The target is a HIT domain-containing protein from Actinomycetes.

Target sequence: MTGGECYACAREGEFERLPAYERIAADEHWRVVHAVDCALPGWLVLLPRRHLESMAELSDAEAASLGVWQVRLARALAVVTGCRKAYVAQFGEAEGFAHVHFHVVPRGEEWPVEWRGPRVFGLLGAGERAVPVERMEELAGRLAAVLGE

Starting nanobody, numbered sequentially along the chain: EVQLLESGGGEVQPGGSLRLSCAASGFTLSDATSSWYRQAPGKQREWVSTINLFGVTEYAESVKGRFTISRDNAKNTLYLQMSSLRAEDTAVYYCATRVLDSLFFPLGPGRSYWGQGTLVTVKP

Structure prediction before any mutation:
């Protein structure tokens, strides 16, 4: 059931009209999106299509493919971005923003310490320095091709 | 309501220094990524510097080594310390912030908030 004022659910309701970067891949349970307002090309978000506010609410059917999705995304990022590592993280507690979502973040080989580990989240909220739409569309196309194999 | 108010602009000689301030209300700066931008007459607005919620700073190449961004969380105020000022630094300076939700929800556009600007003029 849609969570009313949940941004993710509103976008899910318009799925057929979403741009490619908001539906890089999808199946019955999961959708893959490129992060917006983010300075890092290839920062992906994996979220359940159903509105859930806690991992504990995942059905067994949803849970069965979660790890497979995370690994598939890490592999696709390795091909498309050349990263040798991907970070995976889940946080969500603020009302209206608690729709479960997993970050899958390509880690650059030569990143300085201040961009590694949890500090990578400082690349969100980028404003005018965010990855532009045309770059997200380009990456979405490349990622979708890899994920469709 | 979110408000940003810049101050500290003025006239300065080449090589001089100024400190710009941006007082924030309606949110906590430590929960946000904050930036300085500037716009010279007849030019497009350009990015100057950013401090993210972890305190990591970045600078445009044209100001590296001369400008320092910082914030004082107790005063909820963002600063830009400018030194070795040049004529090309003349511009209206704006602070801008993007407030992230507490645990990072990057599925839609964030909100940007802008101040009204403070004029910096570097004279001969």
């Amino acid at each position: 059931m849609t969570g009313g004022e949940c941004y993710a659910c509103a976008r899910e309701g318009e799925f057929e009209r979403l741009p490619a970067y908001e539906r890089i891949a999808a199946d019955e349970h999961w959708r893959v999106v490129h992060a917006v307002d983010c300075a890092l090309p290839g920062w992906l978000v994996l979220l359940p299509r159903r509105h859930l506010e806690s991992m504990a609410e995942l059905s067994d059917a949803e849970a069965a493919s979660l790890g497979v999705w995370q690994v598939r995304l890490a592999r696709a990022l390795a091909v498309v971005t050349g990263c040798r590592k991907a970070y995976v993280a889940q946080f969500g507690e603020a009302e209206g923003f608690a729709h479960v979502h997993f970050h899958v973040v390509p880690r650059g080989e030569e990143w300085p310490v201040e961009w590694r580990g949890p500090r990578v989240f400082g690349l969100l909220g980028a404003g005018e320095r965010a990855v532009p739409v045309e770059r997200m569309e380009e990456l979405a196309g490349r990622l979708a091709a890899v994920l469709g194999e | 309501e979110v408000q940003l108010l810049e101050s500290g602009g003025g006239e300065v000689q080449p090589g001089g220094s100024l400190r710009l301030s941006c007082a924030a209300s309606g949110f906590t700066l430590s929960d946000a990524t904050s930036s300085w931008y500037r716009q010279a007459p007849g030019k497009q607005r350009e990015w100057v510097s950013t401090i993210n919620l972890f305190g990591v700073t970045e600078y445009a190449e044209s100001v590296k080594g001369r400008f320092t961004i910082s914030r004082d969380n107790a005063k909820n105020t963002l600063y830009l310390q400018m030194s070795s000022l040049r004529a090309e630094d003349t511009a209206v300076y704006y602070c801008a912030t993007r407030v992230l939700d507490s645990l990072f929800f990057p599925l839609g556009p964030g909100r940007s908030y802008w101040g009204q600007g403070t004029l910096v003029t570097v004279k001969p």

All structures and binding outcomes here are computer predictions, not measurements.

## Design 1: Leu103Ile

Leu103, in the binder's CDR3, has no consistent contact with the target. When Leu103Ile is applied, predicted binding stays about the same. The isoleucine reaches target Leu124, but that apparently adds little, and the starting nanobody remains the parent.

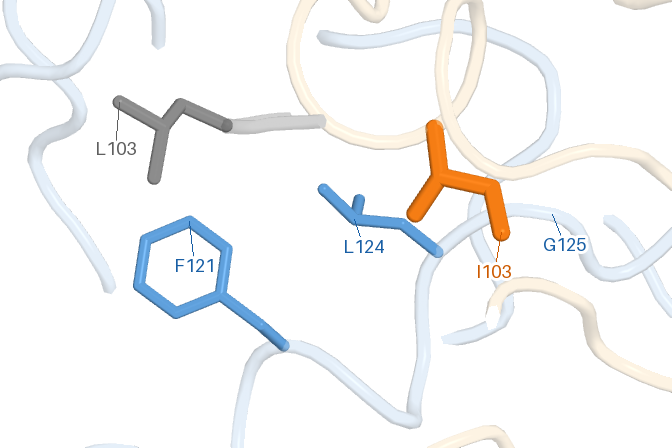
Leu103Ile near target Phe121, Leu124 and Gly125, with the old side chain overlaid in gray, the new one in orange and target residues in blue. Each close-up shows one of several predicted models, with close polar atoms joined by dashes; the text counts only contacts that most of the models share.

## Design 2: Asp101Met

Asp101 in CDR3 only grazes target Ala94 and Phe97. For predicted binding, Asp101Met is inconsequential. Methionine settles against the Phe97 ring, a reasonable nonpolar pairing, but the extra contact does not seem to be enough.

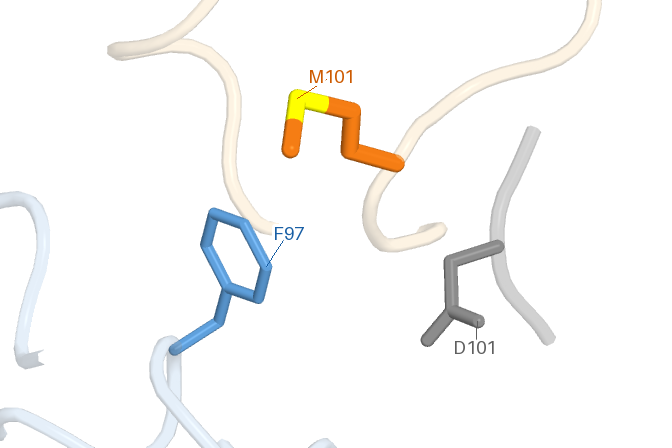
Asp101Met beside target Phe97, with the old binder overlaid on the new pose.

## Design 3: Pro109Ile

Further along CDR3, Pro109 rests against target Tyr7. Grafting Pro109Ile onto the parent leaves its modelled grip essentially unchanged. Isoleucine only brushes target Tyr7 and Val36, which suggests that the proline's contact is dispensable.

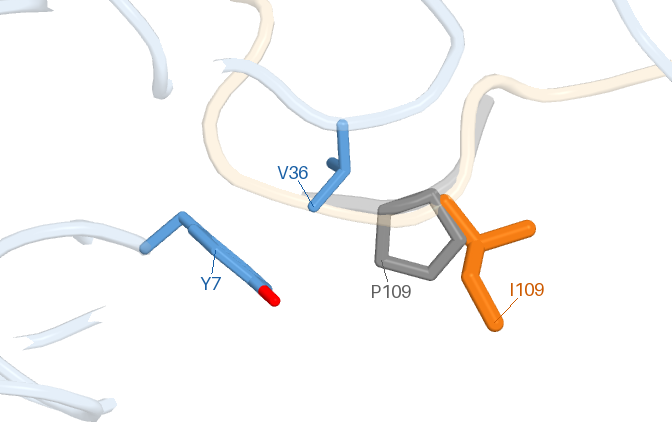
Pro109Ile with target Tyr7 and Val36.

## Design 4: Asp101Ile

This swap puts a branched hydrocarbon in place of binder Asp101, at the fringe of target Ala94 and Phe97. Asp101Ile is predicted to be binding-neutral. Like methionine, isoleucine lies against Phe97 and removes the charge, with no evident benefit.

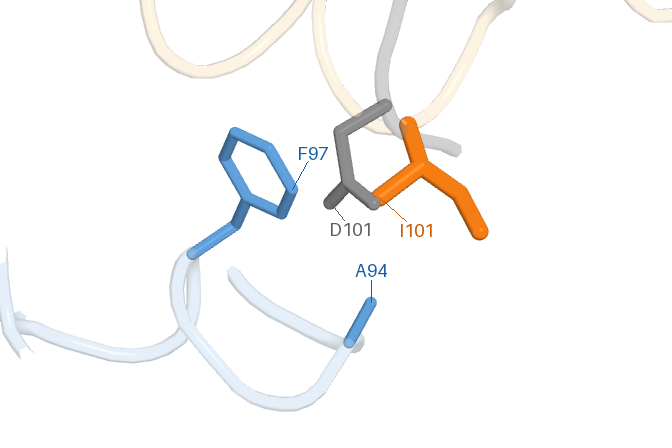
Asp101Ile with target Ala94 and Phe97.

## Design 5: Asp101Pro

The same aspartate, loosely touching target Ala94 and Phe97, now becomes proline. When Asp101Pro is applied, binding is expected to strengthen, and this design becomes the parent.

Proline meets Phe97, while binder Tyr37 loses target Glu128 and binder Pro109 loses target Tyr7. Methionine and isoleucine also reach Phe97, so that contact alone is an unlikely explanation. More plausibly, proline's ring restricts the backbone and holds CDR3 in a shape that suits the site.

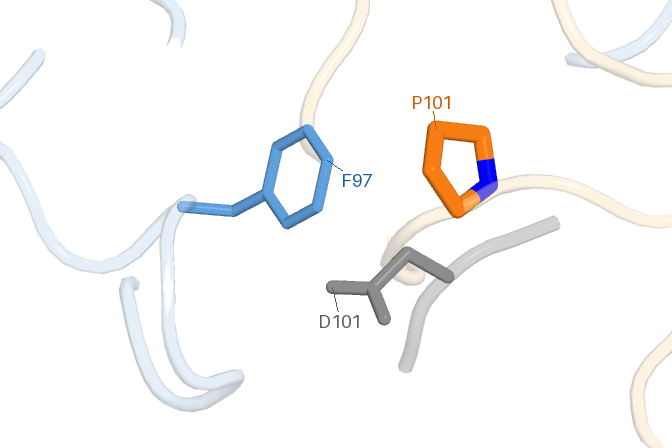
Asp101Pro beside target Phe97, with the old binder overlaid on the new pose.

## Design 6: Asn52Ser

Asn52 in CDR2 lies against target Gly122. For computed binding, Asn52Ser makes little difference. Serine keeps that contact, so a shorter polar side chain appears to serve equally well.

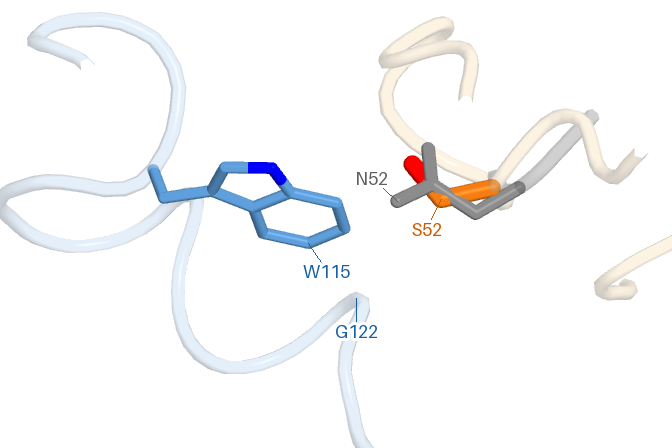
Asn52Ser with target Trp115 and Gly122.

## Design 7: Val56Trp

Val56, also in CDR2, touches target Glu114 and Trp115. Grafting Val56Trp onto the parent leaves its predicted hold much as it was. The indole keeps both neighbours and extends to target Pro112, so covering more of this patch seems to bring no net reward.

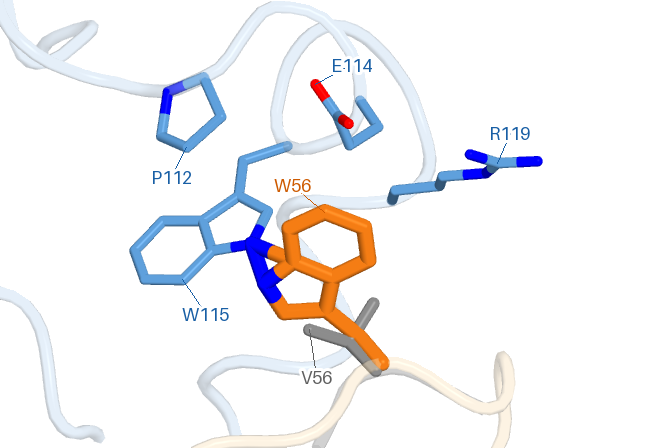
Val56Trp with target Pro112, Glu114, Trp115 and Arg119.

## Design 8: Phe104Tyr

Phe104 in CDR3 nestles against target Phe91 and Phe121, and its backbone hydrogen-bonds to target His101 and His103. Phe104Tyr is binding-neutral in the prediction. All those interactions survive, presumably because tyrosine preserves the aromatic ring and there is room for its hydroxyl.

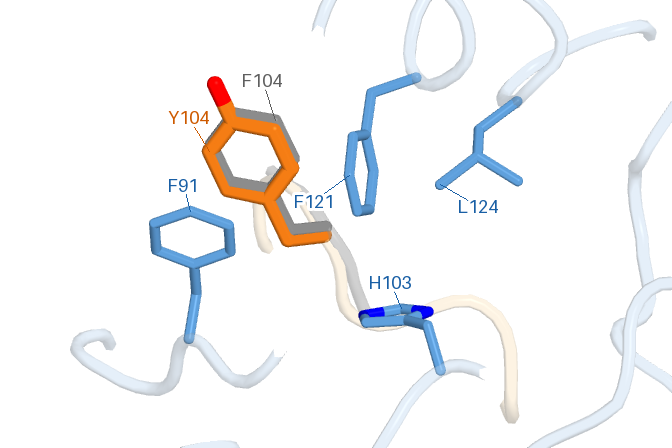
Phe104Tyr with target Phe91, His103, Phe121 and Leu124.

## Design 9: Leu100Phe

Leu100 in CDR3 leans on target Leu124 and Gly125. When Leu100Phe is applied, modelled binding holds roughly steady. Phenylalanine covers the same residues, and binder Tyr37 regains target Glu128. Leucine probably supplies all the nonpolar surface this spot can use.

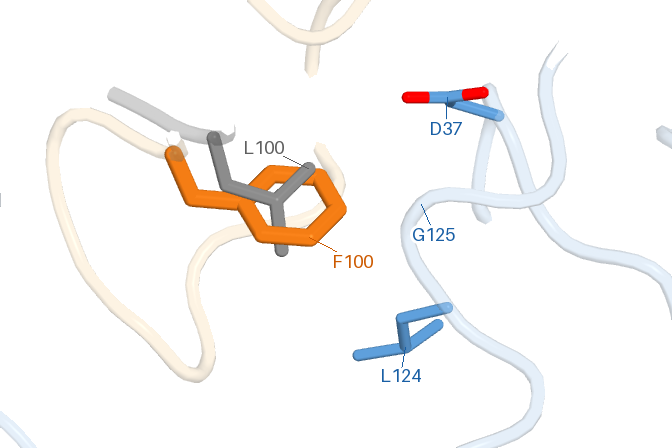
Leu100Phe with target Asp37, Leu124 and Gly125.

## Design 10: Phe105Glu

Phe105 in CDR3 sits among the rings of target Tyr7, Phe97 and His101. For predicted binding, Phe105Glu is harmful, and the parent stays.

Of those partners, glutamate keeps only Phe97. Binder Phe104 also loses its backbone hydrogen bond to target His101, and binder Ser102 and Leu107 let go of target Phe97 and Val33, respectively. New contacts from binder Leu107 to target His101 and binder Pro109 to target Tyr7 do not compensate. A carboxylate is probably costly to bury here and cannot replace the ring's broad face.

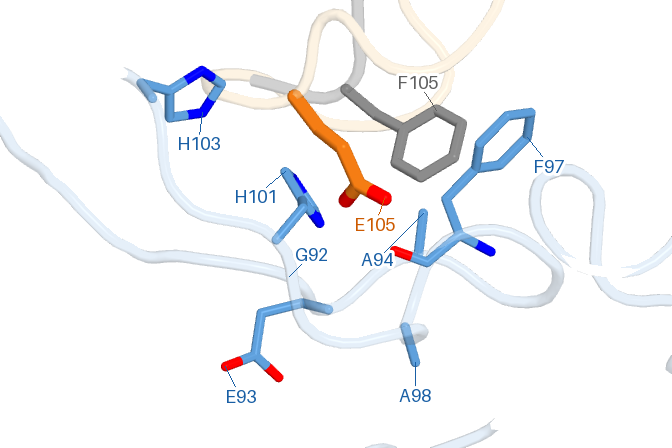
Phe105Glu amid target residues including Glu93, Phe97, His101 and His103.

## Design 11: Leu107Val

Leu107 in CDR3 contacts target Tyr7 and the target's strand residues Val33 and Val45. Leu107Val is a predicted loss for binding and is not kept.

Valine touches the same residues, and binder Pro109 regains Tyr7, but binder Gly110 loses its backbone hydrogen bond to target Asp37. The shorter, beta-branched side chain may fill the hydrophobic patch less well and shift the adjoining loop.

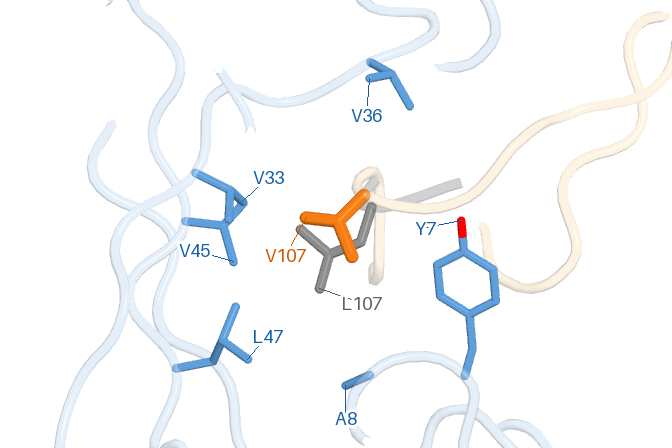
Leu107Val with target Tyr7, Ala8, Val33, Val36, Val45 and Leu47.

## Design 12: Leu29Ile

Leu29 in CDR1 makes no lasting contact with the target. Grafting Leu29Ile onto the parent leaves its computed grip about the same. Isoleucine also stays clear, as one would expect of a conservative swap away from the interface.

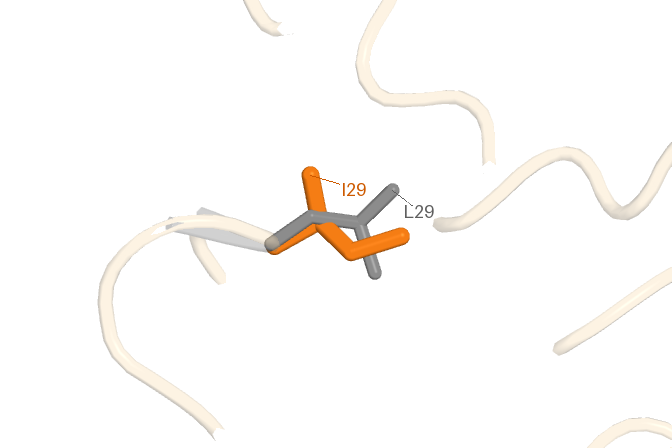
Leu29Ile, with no target residue close enough to be drawn.

## Design 13: Phe54Gly

Phe54 in CDR2 spreads over a target helix at Pro118, Arg119, Phe121 and Gly122. When Phe54Gly is applied, binding is expected to persist largely unchanged.

Glycine merely skims Gly122. However, binder Thr33 now hydrogen-bonds to the backbone of target Leu124 and Gly125, and binder Tyr37 to target Glu128. These bonds may offset the missing ring.

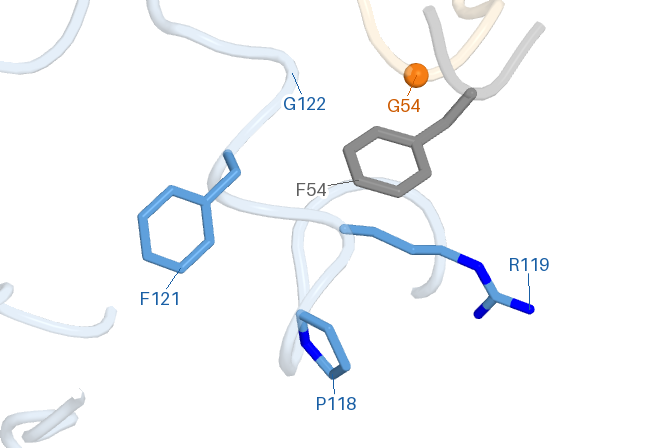
Phe54Gly with target Pro118, Arg119, Phe121 and Gly122.

## Design 14: Asn52Gly

Here binder Asn52, resting on target Gly122, loses its side chain altogether. For modelled binding, Asn52Gly is of little consequence.

Glycine hardly reaches Gly122, binder Phe54 loses it, and binder Val56 leaves target Glu114. Meanwhile binder Thr33 engages target Leu124 and Gly125, and binder Leu53 meets target Phe121. This edge of the interface seems able to trade contacts at little cost.

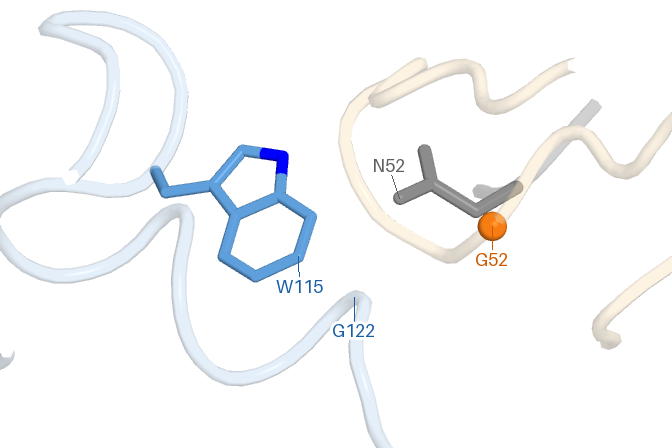
Asn52Gly with target Trp115 and Gly122.

## Design 15: Gly108Val

Gly108 in CDR3 makes only glancing contact with target Tyr7, Val36 and Asp37. Grafting Gly108Val onto the parent greatly improves its predicted grip. The new parent carries Asp101Pro/Gly108Val.

Valine presses against target Tyr7 and Phe97, while binder Leu103 gains target Phe121 and binder Pro109 gains target Val36. The likely reading is that valine fills an empty space beside the aromatic rings and steadies a flexible stretch of loop.

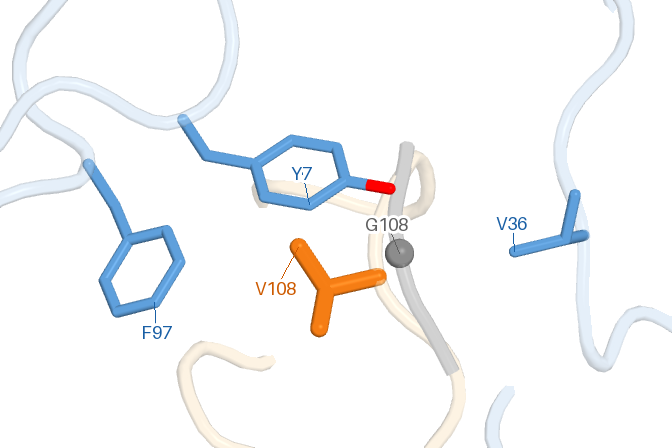
Gly108Val with target Tyr7, Val36 and Phe97.

## Design 16: Leu103Phe

In this parent, binder Leu103 touches target Phe121. Leu103Phe is computed to be binding-neutral. Phenylalanine keeps the same partner and finds no other, so a ring seems to offer nothing over leucine.

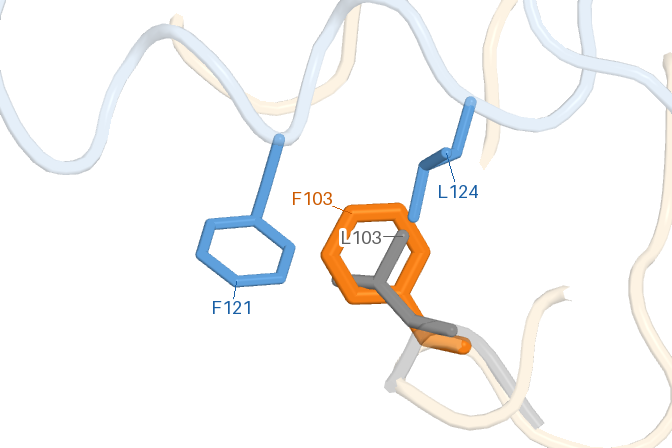
Leu103Phe with target Phe121 and Leu124.

## Design 17: Val56Ala

This swap trims Val56 in CDR2, which lies against target Glu114 and Trp115. When Val56Ala is applied, predicted binding strengthens, and the swap joins the parent.

Alanine retains only Glu114, and binder Val108 loses target Phe97, so the contacts do not explain the gain. Simple relief of crowding is doubtful too, since the earlier parent tolerates tryptophan here.

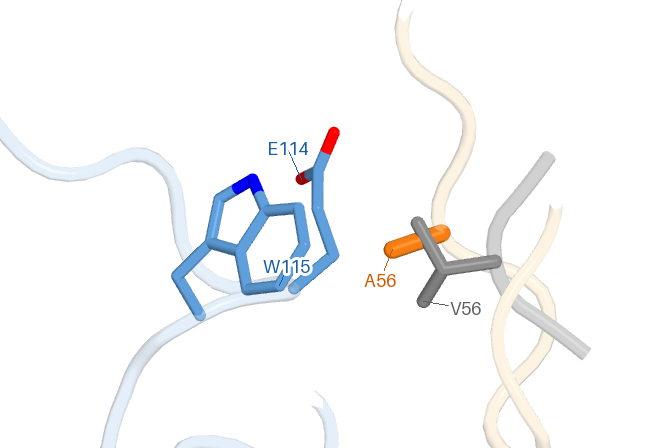
Val56Ala with target Glu114 and Trp115.

## Design 18: Ser102Asp

Ser102 in CDR3 hydrogen-bonds to target Glu93 and touches target Phe97. For predicted binding, Ser102Asp is inconsequential, so serine stays. Aspartate gives up the hydrogen bond, keeps Phe97 and adds target Ala94, while binder Val108 regains Phe97. These changes may roughly cancel.

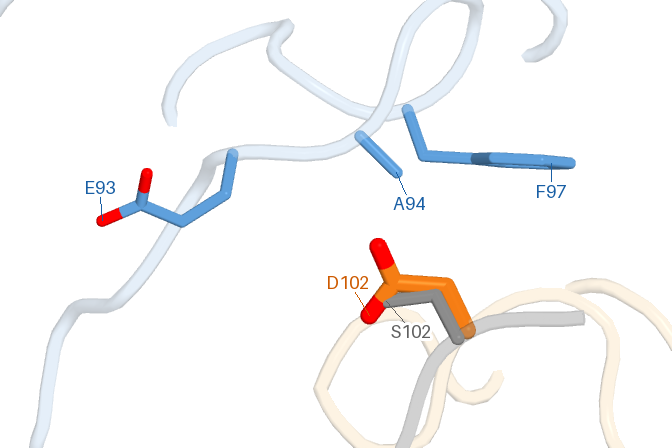
Ser102Asp with target Glu93, Ala94 and Phe97.

## The overall best

The best design carries Val56Ala/Asp101Pro/Gly108Val. It is predicted to bind far better than the start, and its interface is modelled with confidence.

Final sequence: EVQLLESGGGEVQPGGSLRLSCAASGFTLSDATSSWYRQAPGKQREWVSTINLFGATEYAESVKGRFTISRDNAKNTLYLQMSSLRAEDTAVYYCATRVLPSLFFPLVPGRSYWGQGTLVTVKP

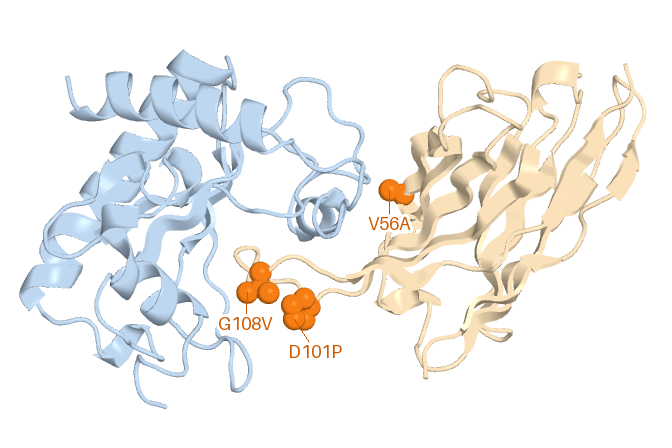
The final complex, with the target in pale blue, the binder in pale orange and the Val56Ala/Asp101Pro/Gly108Val side chains as orange spheres.

## What this target wants

The predictions favor a largely hydrophobic, probably well-braced CDR3. That means an aromatic ring at binder position 104 against target Phe91 and Phe121, phenylalanine at 105 among target Tyr7, Phe97 and His101, and leucine at 107 on target Val33 and Val45. Proline is preferred at binder position 101, and valine at 108, beside target Tyr7, gives the largest predicted gain.

Binder Pro106 sits within this core and forms a backbone hydrogen bond with target Val36. Around it, salt bridges join binder Arg98, Arg45 and Glu58 to target Asp37, Glu128 and Arg129, respectively. These positions are never varied, so their importance is inferred from contacts alone.

In CDR2, alanine is favored at 56, while 52 and 54 tolerate smaller residues. Extra bulk at binder positions 56, 100 or 103 earns no clear predicted benefit. The changes to avoid are a negative charge in place of the ring at 105 and shortening leucine to valine at 107.